The target is bacterial ferrous iron transport protein A: MPTLRDLDPGDRGTVTGYVADDPPGRLLEMGLLPGTLVEVVRRAPLGDPIDLKIRGFHLSIRKHEAAAILVERVPAS

The starting design is a 90-residue minibinder: GPPEEEVELNGKTYKGVVLIDDAPDDIDEDYSEKELKKIAKAQRKWLEKVFKDMKKEKEYKDYELVLEFGKGKDKKDYFKAVILAVLKKQ

Predicted complex (target, then binder):
């Protein structure tokens, strides 16, 4: 199962769940919920933070946080 | 939008969206100060690009980018006070 960390800049995915089945509350508060469409916009040097776009706004997360989020890849439009 | 937080930087309190608040996951304690400065500079430029894209949205038009990089004296602490707050103008 791919995680959000596996997506490259320009890729999109729909959140399907979490690796541990007990997601950190921070991810939930930021709106990274199952069913959410997420676009990876860019990665910083050393690979994190990762700039995400969801529901029209940007979030930044760490690589280890992205690795905890399961996604289903969405074809590029 | 994302939840806003209050953050204290250099004795000033800011309220906004925090983009990052810690060093990259892969920062090794063996990095020299010169290497840490290069990484911090590159991450500052990267954050400026993120902020430029955020400002394209009407919601963030009056926000400003506040960065705290490279304030520590100890090599291991160089990124520990890296906090980003994007302030909403009242």
């Amino acid at each position: 199962m791919p995680t959000l960390r596996d997506l490259d800049p320009g890729d999109r995915g729909t959140v399907t769940g979490y690796v541990a089945d007990d997601p950190p509350g921070r991810l939930l508060e930021m709106g990274l919920l199952p069913g959410t469409l997420v676009e990876v916009v860019r990665r910083a040097p050393l690979g994190d933070p990762i700039d995400l776009k969801i529901r029209g706004f940007h979030l930044s997360i760490r690589k280890h946080e992205a690795a905890a989020i399961l996604v289903e890849r969405v074809p590029a439009s | 939008g994302p939840p806003e937080e209050e953050v204290e930087l250099n004795g000033k309190t800011y309220k906004g969206v925090v983009l990052i608040d810690d060093a990259p996951d892969d920062i090794d304690e063996d990095y020299s100060e010169k290497e840490l400065k290069k990484i911090a500079k590159a991450q500052r430029k990267w954050l400026e690009k993120v902020f430029k894209d955020m400002k394209k949205e009407k919601e963030y038009k009056d926000y400003e980018l506040v960065l705290e990089f490279g304030k520590g004296k100890d090599k291991k602490d160089y990124f520990k006070a890296v906090i980003l707050a994007v302030l909403k103008k009242q």

The site spans the target's strands and a loop containing Pro45, Leu46 and Pro49. The binder's second strand hydrogen-bonds through its backbone to target Ser60 and Arg62, while its first helix lays Ile39, Ala42, Gln43 and Trp46 against the loop. All structures, and all gains or losses in binding, are computed rather than measured.

Q: What does A23S+Y31F+I39V do?

A: It is predicted to be tolerated, scoring level with the start, which remains the running best. Binder Ser23 keeps the backbone hydrogen bond to target Arg62, and the shorter Val39 still meets target Leu46. Phe31 gives up only a glancing contact with that leucine.

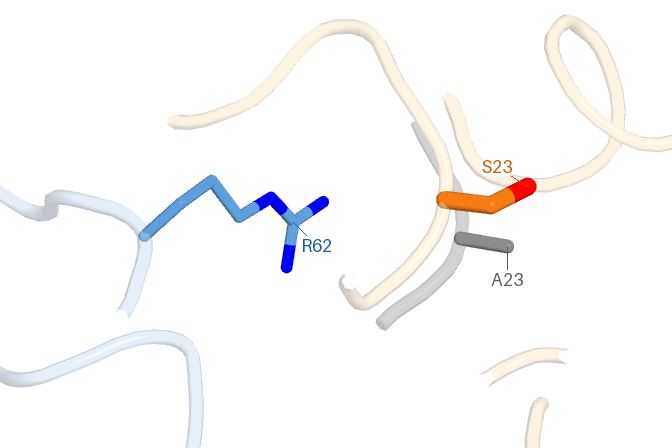
A23S beside target Arg62, with the old side chain gray, the new one orange and target residues blue. Each close-up shows one of several predicted models, with close polar atoms joined by dashes; the text follows the consensus of the predictions, so the two can differ.

Q: How does A23S+I27F fare?

A: It scores far below the running best, and no reliable binding pose emerges. Since Ser23 was tolerated before, suspicion falls on Phe27, whose ring may not fit where the binder's loop isoleucine grazed target Leu46.

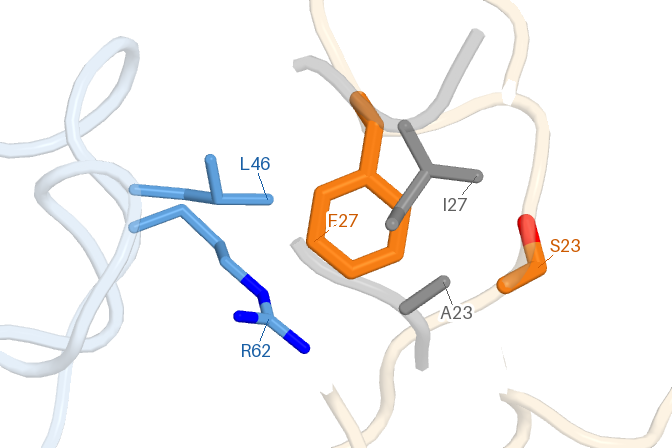
I27F+A23S, overlaid on the earlier pose, with target Leu46 and Arg62.

Q: What about P2E+L19V?

A: Predicted affinity falls sharply, and the binder's placement becomes uncertain. Binder Pro2 rested on target Phe57, a ring that charged glutamate probably suits poorly. Strand residue Leu19, whose backbone bonded to target Ser60, changes too, so neither can be singled out.

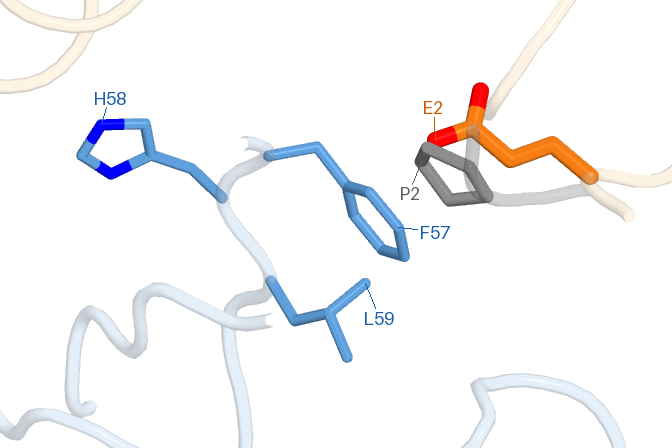
P2E, overlaid on the earlier pose, with target Phe57, His58 and Leu59.

Q: What follows from A23F+D25L?

A: This pair is predicted to weaken binding, and yields no dependable pose. In the binder's loop, Asp25 hydrogen-bonded to target Lys63 and His64. Leucine's side chain cannot do so, and the bulk of Phe23 may also disturb the loop.

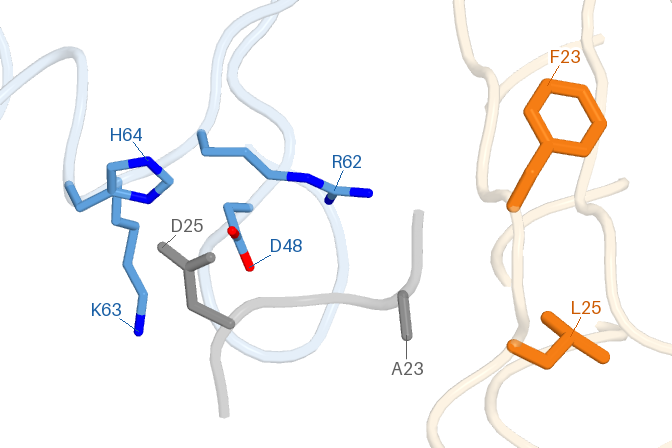
D25L+A23F, overlaid on the earlier pose, with target Asp48, Arg62, Lys63 and His64.

Q: How does L19S+I39F+A42L compare?

A: It is inferior by the score and cannot be placed confidently. Binder Ile39 and Ala42 sat against target Leu46 and Pro45, so larger replacements may crowd that loop. Ser19 also removes hydrophobic bulk from the binder's strand.

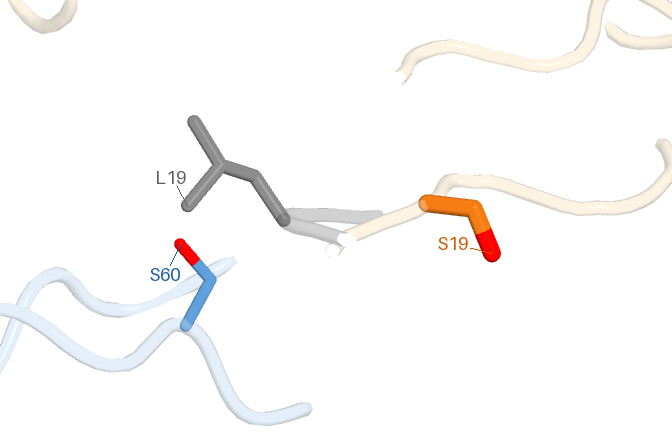
L19S, overlaid on the earlier pose, with target Ser60.

Q: What happens with P24Q+D53N?

A: It is predicted to be very damaging, leaving the pose unresolved. The binder loses a rigid proline against target Leu46 and the charge that paired Asp53 with target Arg42. Either could matter.

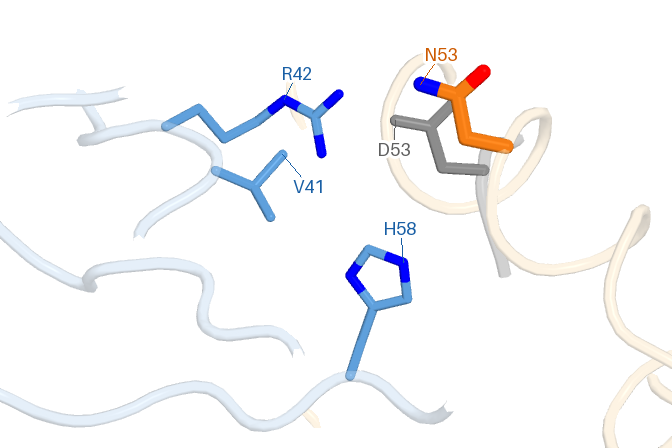
D53N, overlaid on the earlier pose, with target Val41, Arg42 and His58.

Q: And A23Y+D26W?

A: This variant scores far below the running best, without a trustworthy pose. Tryptophan cannot replace binder Asp26's salt bridge to target Lys63, and two large rings may overload the loop.

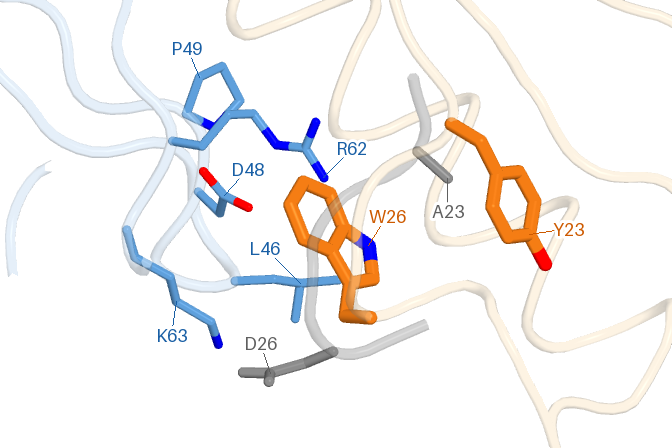
D26W+A23Y with target Leu46, Asp48, Pro49, Arg62 and Lys63.

Q: What is the effect of P2K+D22N?

A: Predicted affinity falls steeply, and no clear pose remains. A charge again replaces binder Pro2 beside target Phe57, hinting that proline suits this spot. However, Asp22, whose backbone bonded to target Arg62, also changes.

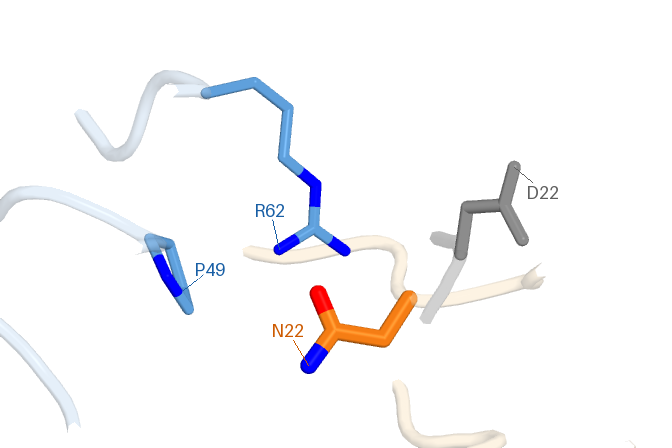
D22N, overlaid on the earlier pose, with target Pro49 and Arg62.

Q: Where does L19F+D22M land?

A: It scores above the start and becomes the running best. These binder strand positions lose their backbone bonds to target Ser60 and Arg62, and Phe19 finds no consistent partner. Met22, however, lies against target Pro49, a nonpolar pairing that may explain the gain. Binder Glu57 also bonds to target His58, and binder Glu59 meets target Gly56 and Phe57.

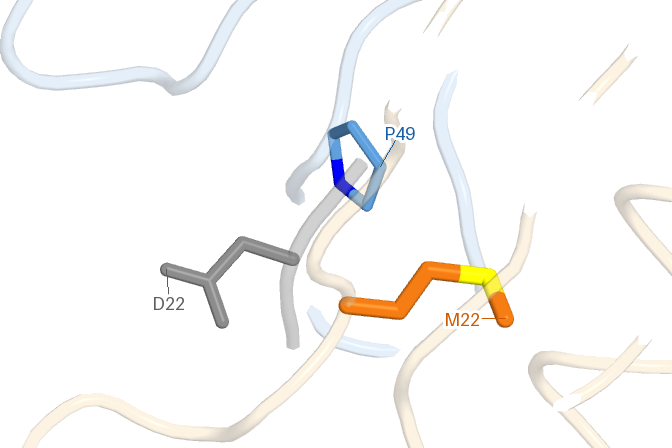
D22M with target Pro49, the old binder overlaid on the new pose.

Q: What does F19L+A23D+P24L do?

A: It is predicted to weaken binding greatly. The binder's loop previously touched target Arg62 through Ala23 and target Leu46 through Pro24, but without a credible new pose, contacts cannot explain the loss.

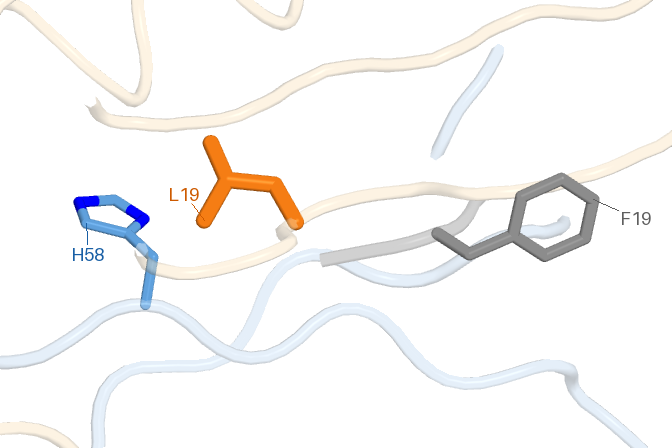
F19L, overlaid on the earlier pose, with target His58.

Q: How does A23D+P24L+A81G fare?

A: Predicted affinity rises, and all three mutations are carried forward. Binder Asp23 loses the backbone bond to target Arg62, but Leu24 trades proline's contact with target Leu46 for target Asp48 and Arg62. Binder Asp26 gains a salt bridge to that arginine. Gly81 makes no lasting target contact, so the contrast with the previous variant may reflect an indirect effect of glycine, the retained Phe19, or both.

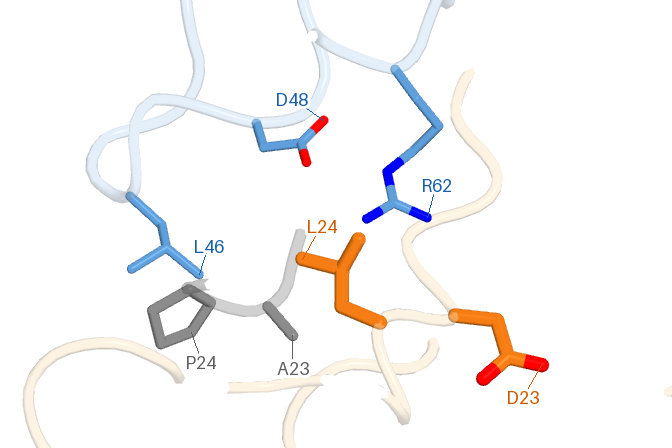
P24L+A23D with target Leu46, Asp48 and Arg62, the old binder overlaid on the new pose.

Q: What about F19L+A42V?

A: It is far inferior by the score. Binder Phe19, by now against target His58, gives way to a leucine whose backbone bonds to target Ser60. Val42 still touches target Pro45, but binder Leu24 loses its new contacts and Gln43 its bond to target Leu46. Branched valine may be nudging the helix.

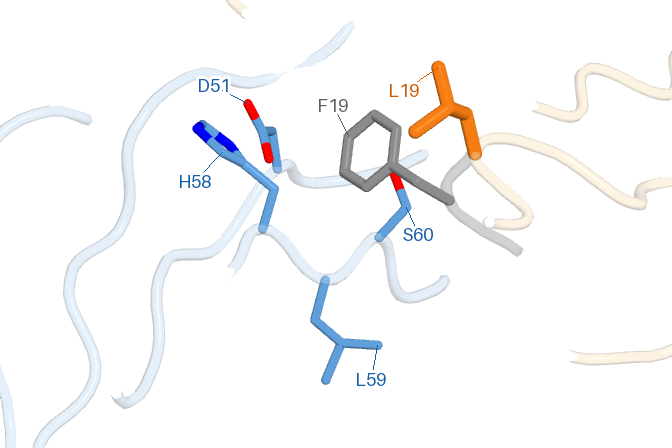
F19L with target Asp51, His58, Leu59 and Ser60.

Q: What comes of E5D+Y60F?

A: These conservative mutations are predicted to be highly damaging. Binder Glu5 formed a salt bridge with target Arg26, which the shorter aspartate scarcely reaches. Binder Tyr60 lay against target Phe57 and His58 and bonded to the His58 backbone. Phe60, lacking the hydroxyl, keeps none of this, and neighbouring Glu59 loses its contacts too. Either mutation could be responsible.

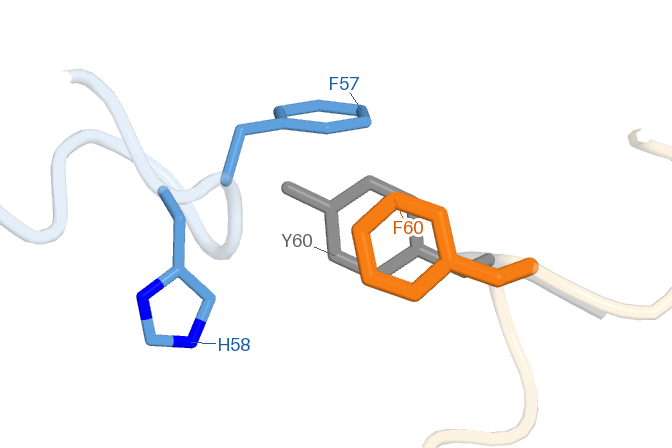
Y60F with target Phe57 and His58.

Q: How does A42Q+E59D+Y60F compare?

A: It scores far below the running best, with its placement in doubt. The binder again lacks the Tyr60 hydroxyl, shortens Glu59 beside target Gly56 and Phe57, and adds bulk facing target Pro45. All are plausible costs.

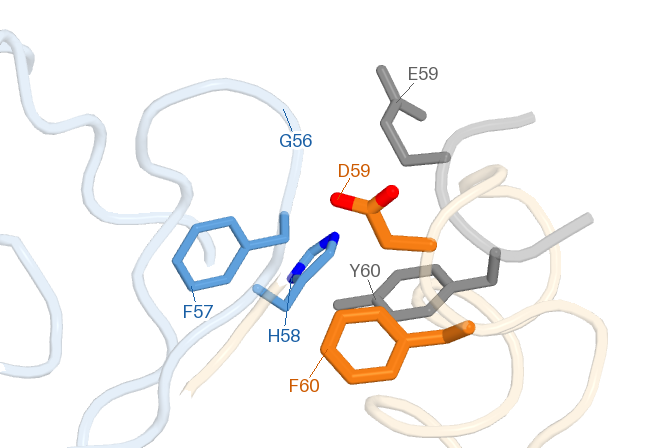
Y60F+E59D with target Gly56, Phe57 and His58.

Q: And I20F+A42Y+Q43E?

A: Predicted affinity falls heavily, and no convincing pose appears. Binder Gln43 bonded to the backbone of target Leu46 and Asp48, whereas glutamate lacks its amide donor and may repel that aspartate. The new rings may also crowd target Ser60 and Pro45.

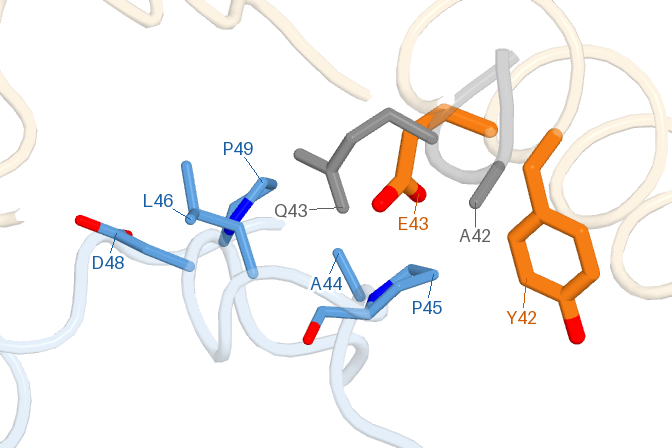
Q43E+A42Y, overlaid on the earlier pose, with target Ala44, Pro45, Leu46, Asp48 and Pro49.

Q: What happens with F19L+V66K?

A: It is predicted to strengthen binding and becomes the running best. Binder Leu19 keeps the contact with target His58 and adds a backbone-to-backbone bond with target Ser60. Binder Glu5 and Ile20 gain contacts with target Met30 and Asp51, though binder Asp53's salt bridge is among several losses. Lys66 has no stable target contact, but since earlier F19L variants scored poorly, it may help indirectly, or their other mutations may have been costly.

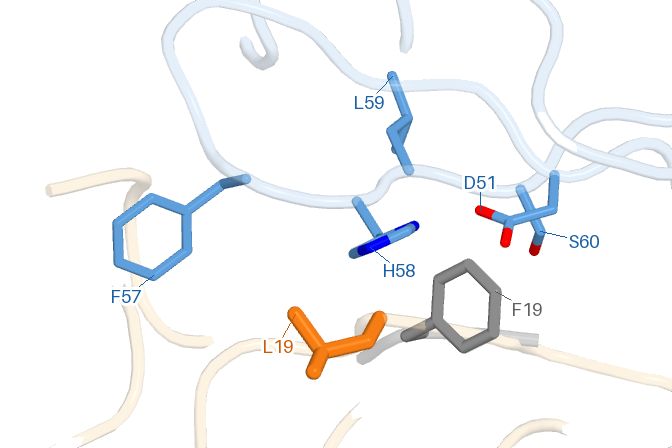
F19L with target Asp51, Phe57, His58, Leu59 and Ser60.

The best design overall carries D22M+A23D+P24L+V66K+A81G and scores far above the start, with a confidently predicted interface: GPPEEEVELNGKTYKGVVLIDMDLDDIDEDYSEKELKKIAKAQRKWLEKVFKDMKKEKEYKDYELKLEFGKGKDKKDYFKGVILAVLKKQ

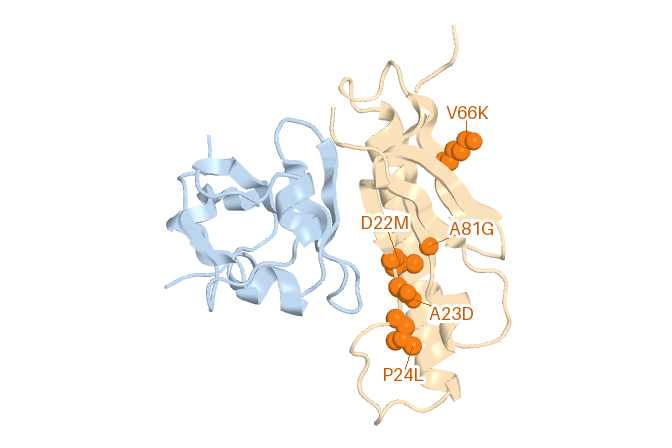
The final complex, with the target pale blue, the binder pale orange and side chains that differ from the start as orange spheres.

The predictions favor a binder strand that bonds to target Ser60 through the backbone at positions 19 and 21, with nonpolar Met22 on target Pro49. Against the target loop around Pro45 and Leu46, they favor a helix offering an aliphatic residue at 39, small Ala42, the amide of Gln43 and the broad ring of Trp46. Around target Phe57 and His58, they favor binder Pro2 and hydroxyl-bearing Tyr60. Acidic binder residues complete the interface: Glu5 pairs with target Arg26, Asp25 with target Arg62, and Glu57 and Glu59 with target Lys53.

The predictions disfavor binder variants with a larger residue at 42, a charge at 2, an aromatic ring at 23 or phenylalanine at 60. Every mutation came with others, so these preferences are inferences and, as position 19 shows, may depend on context.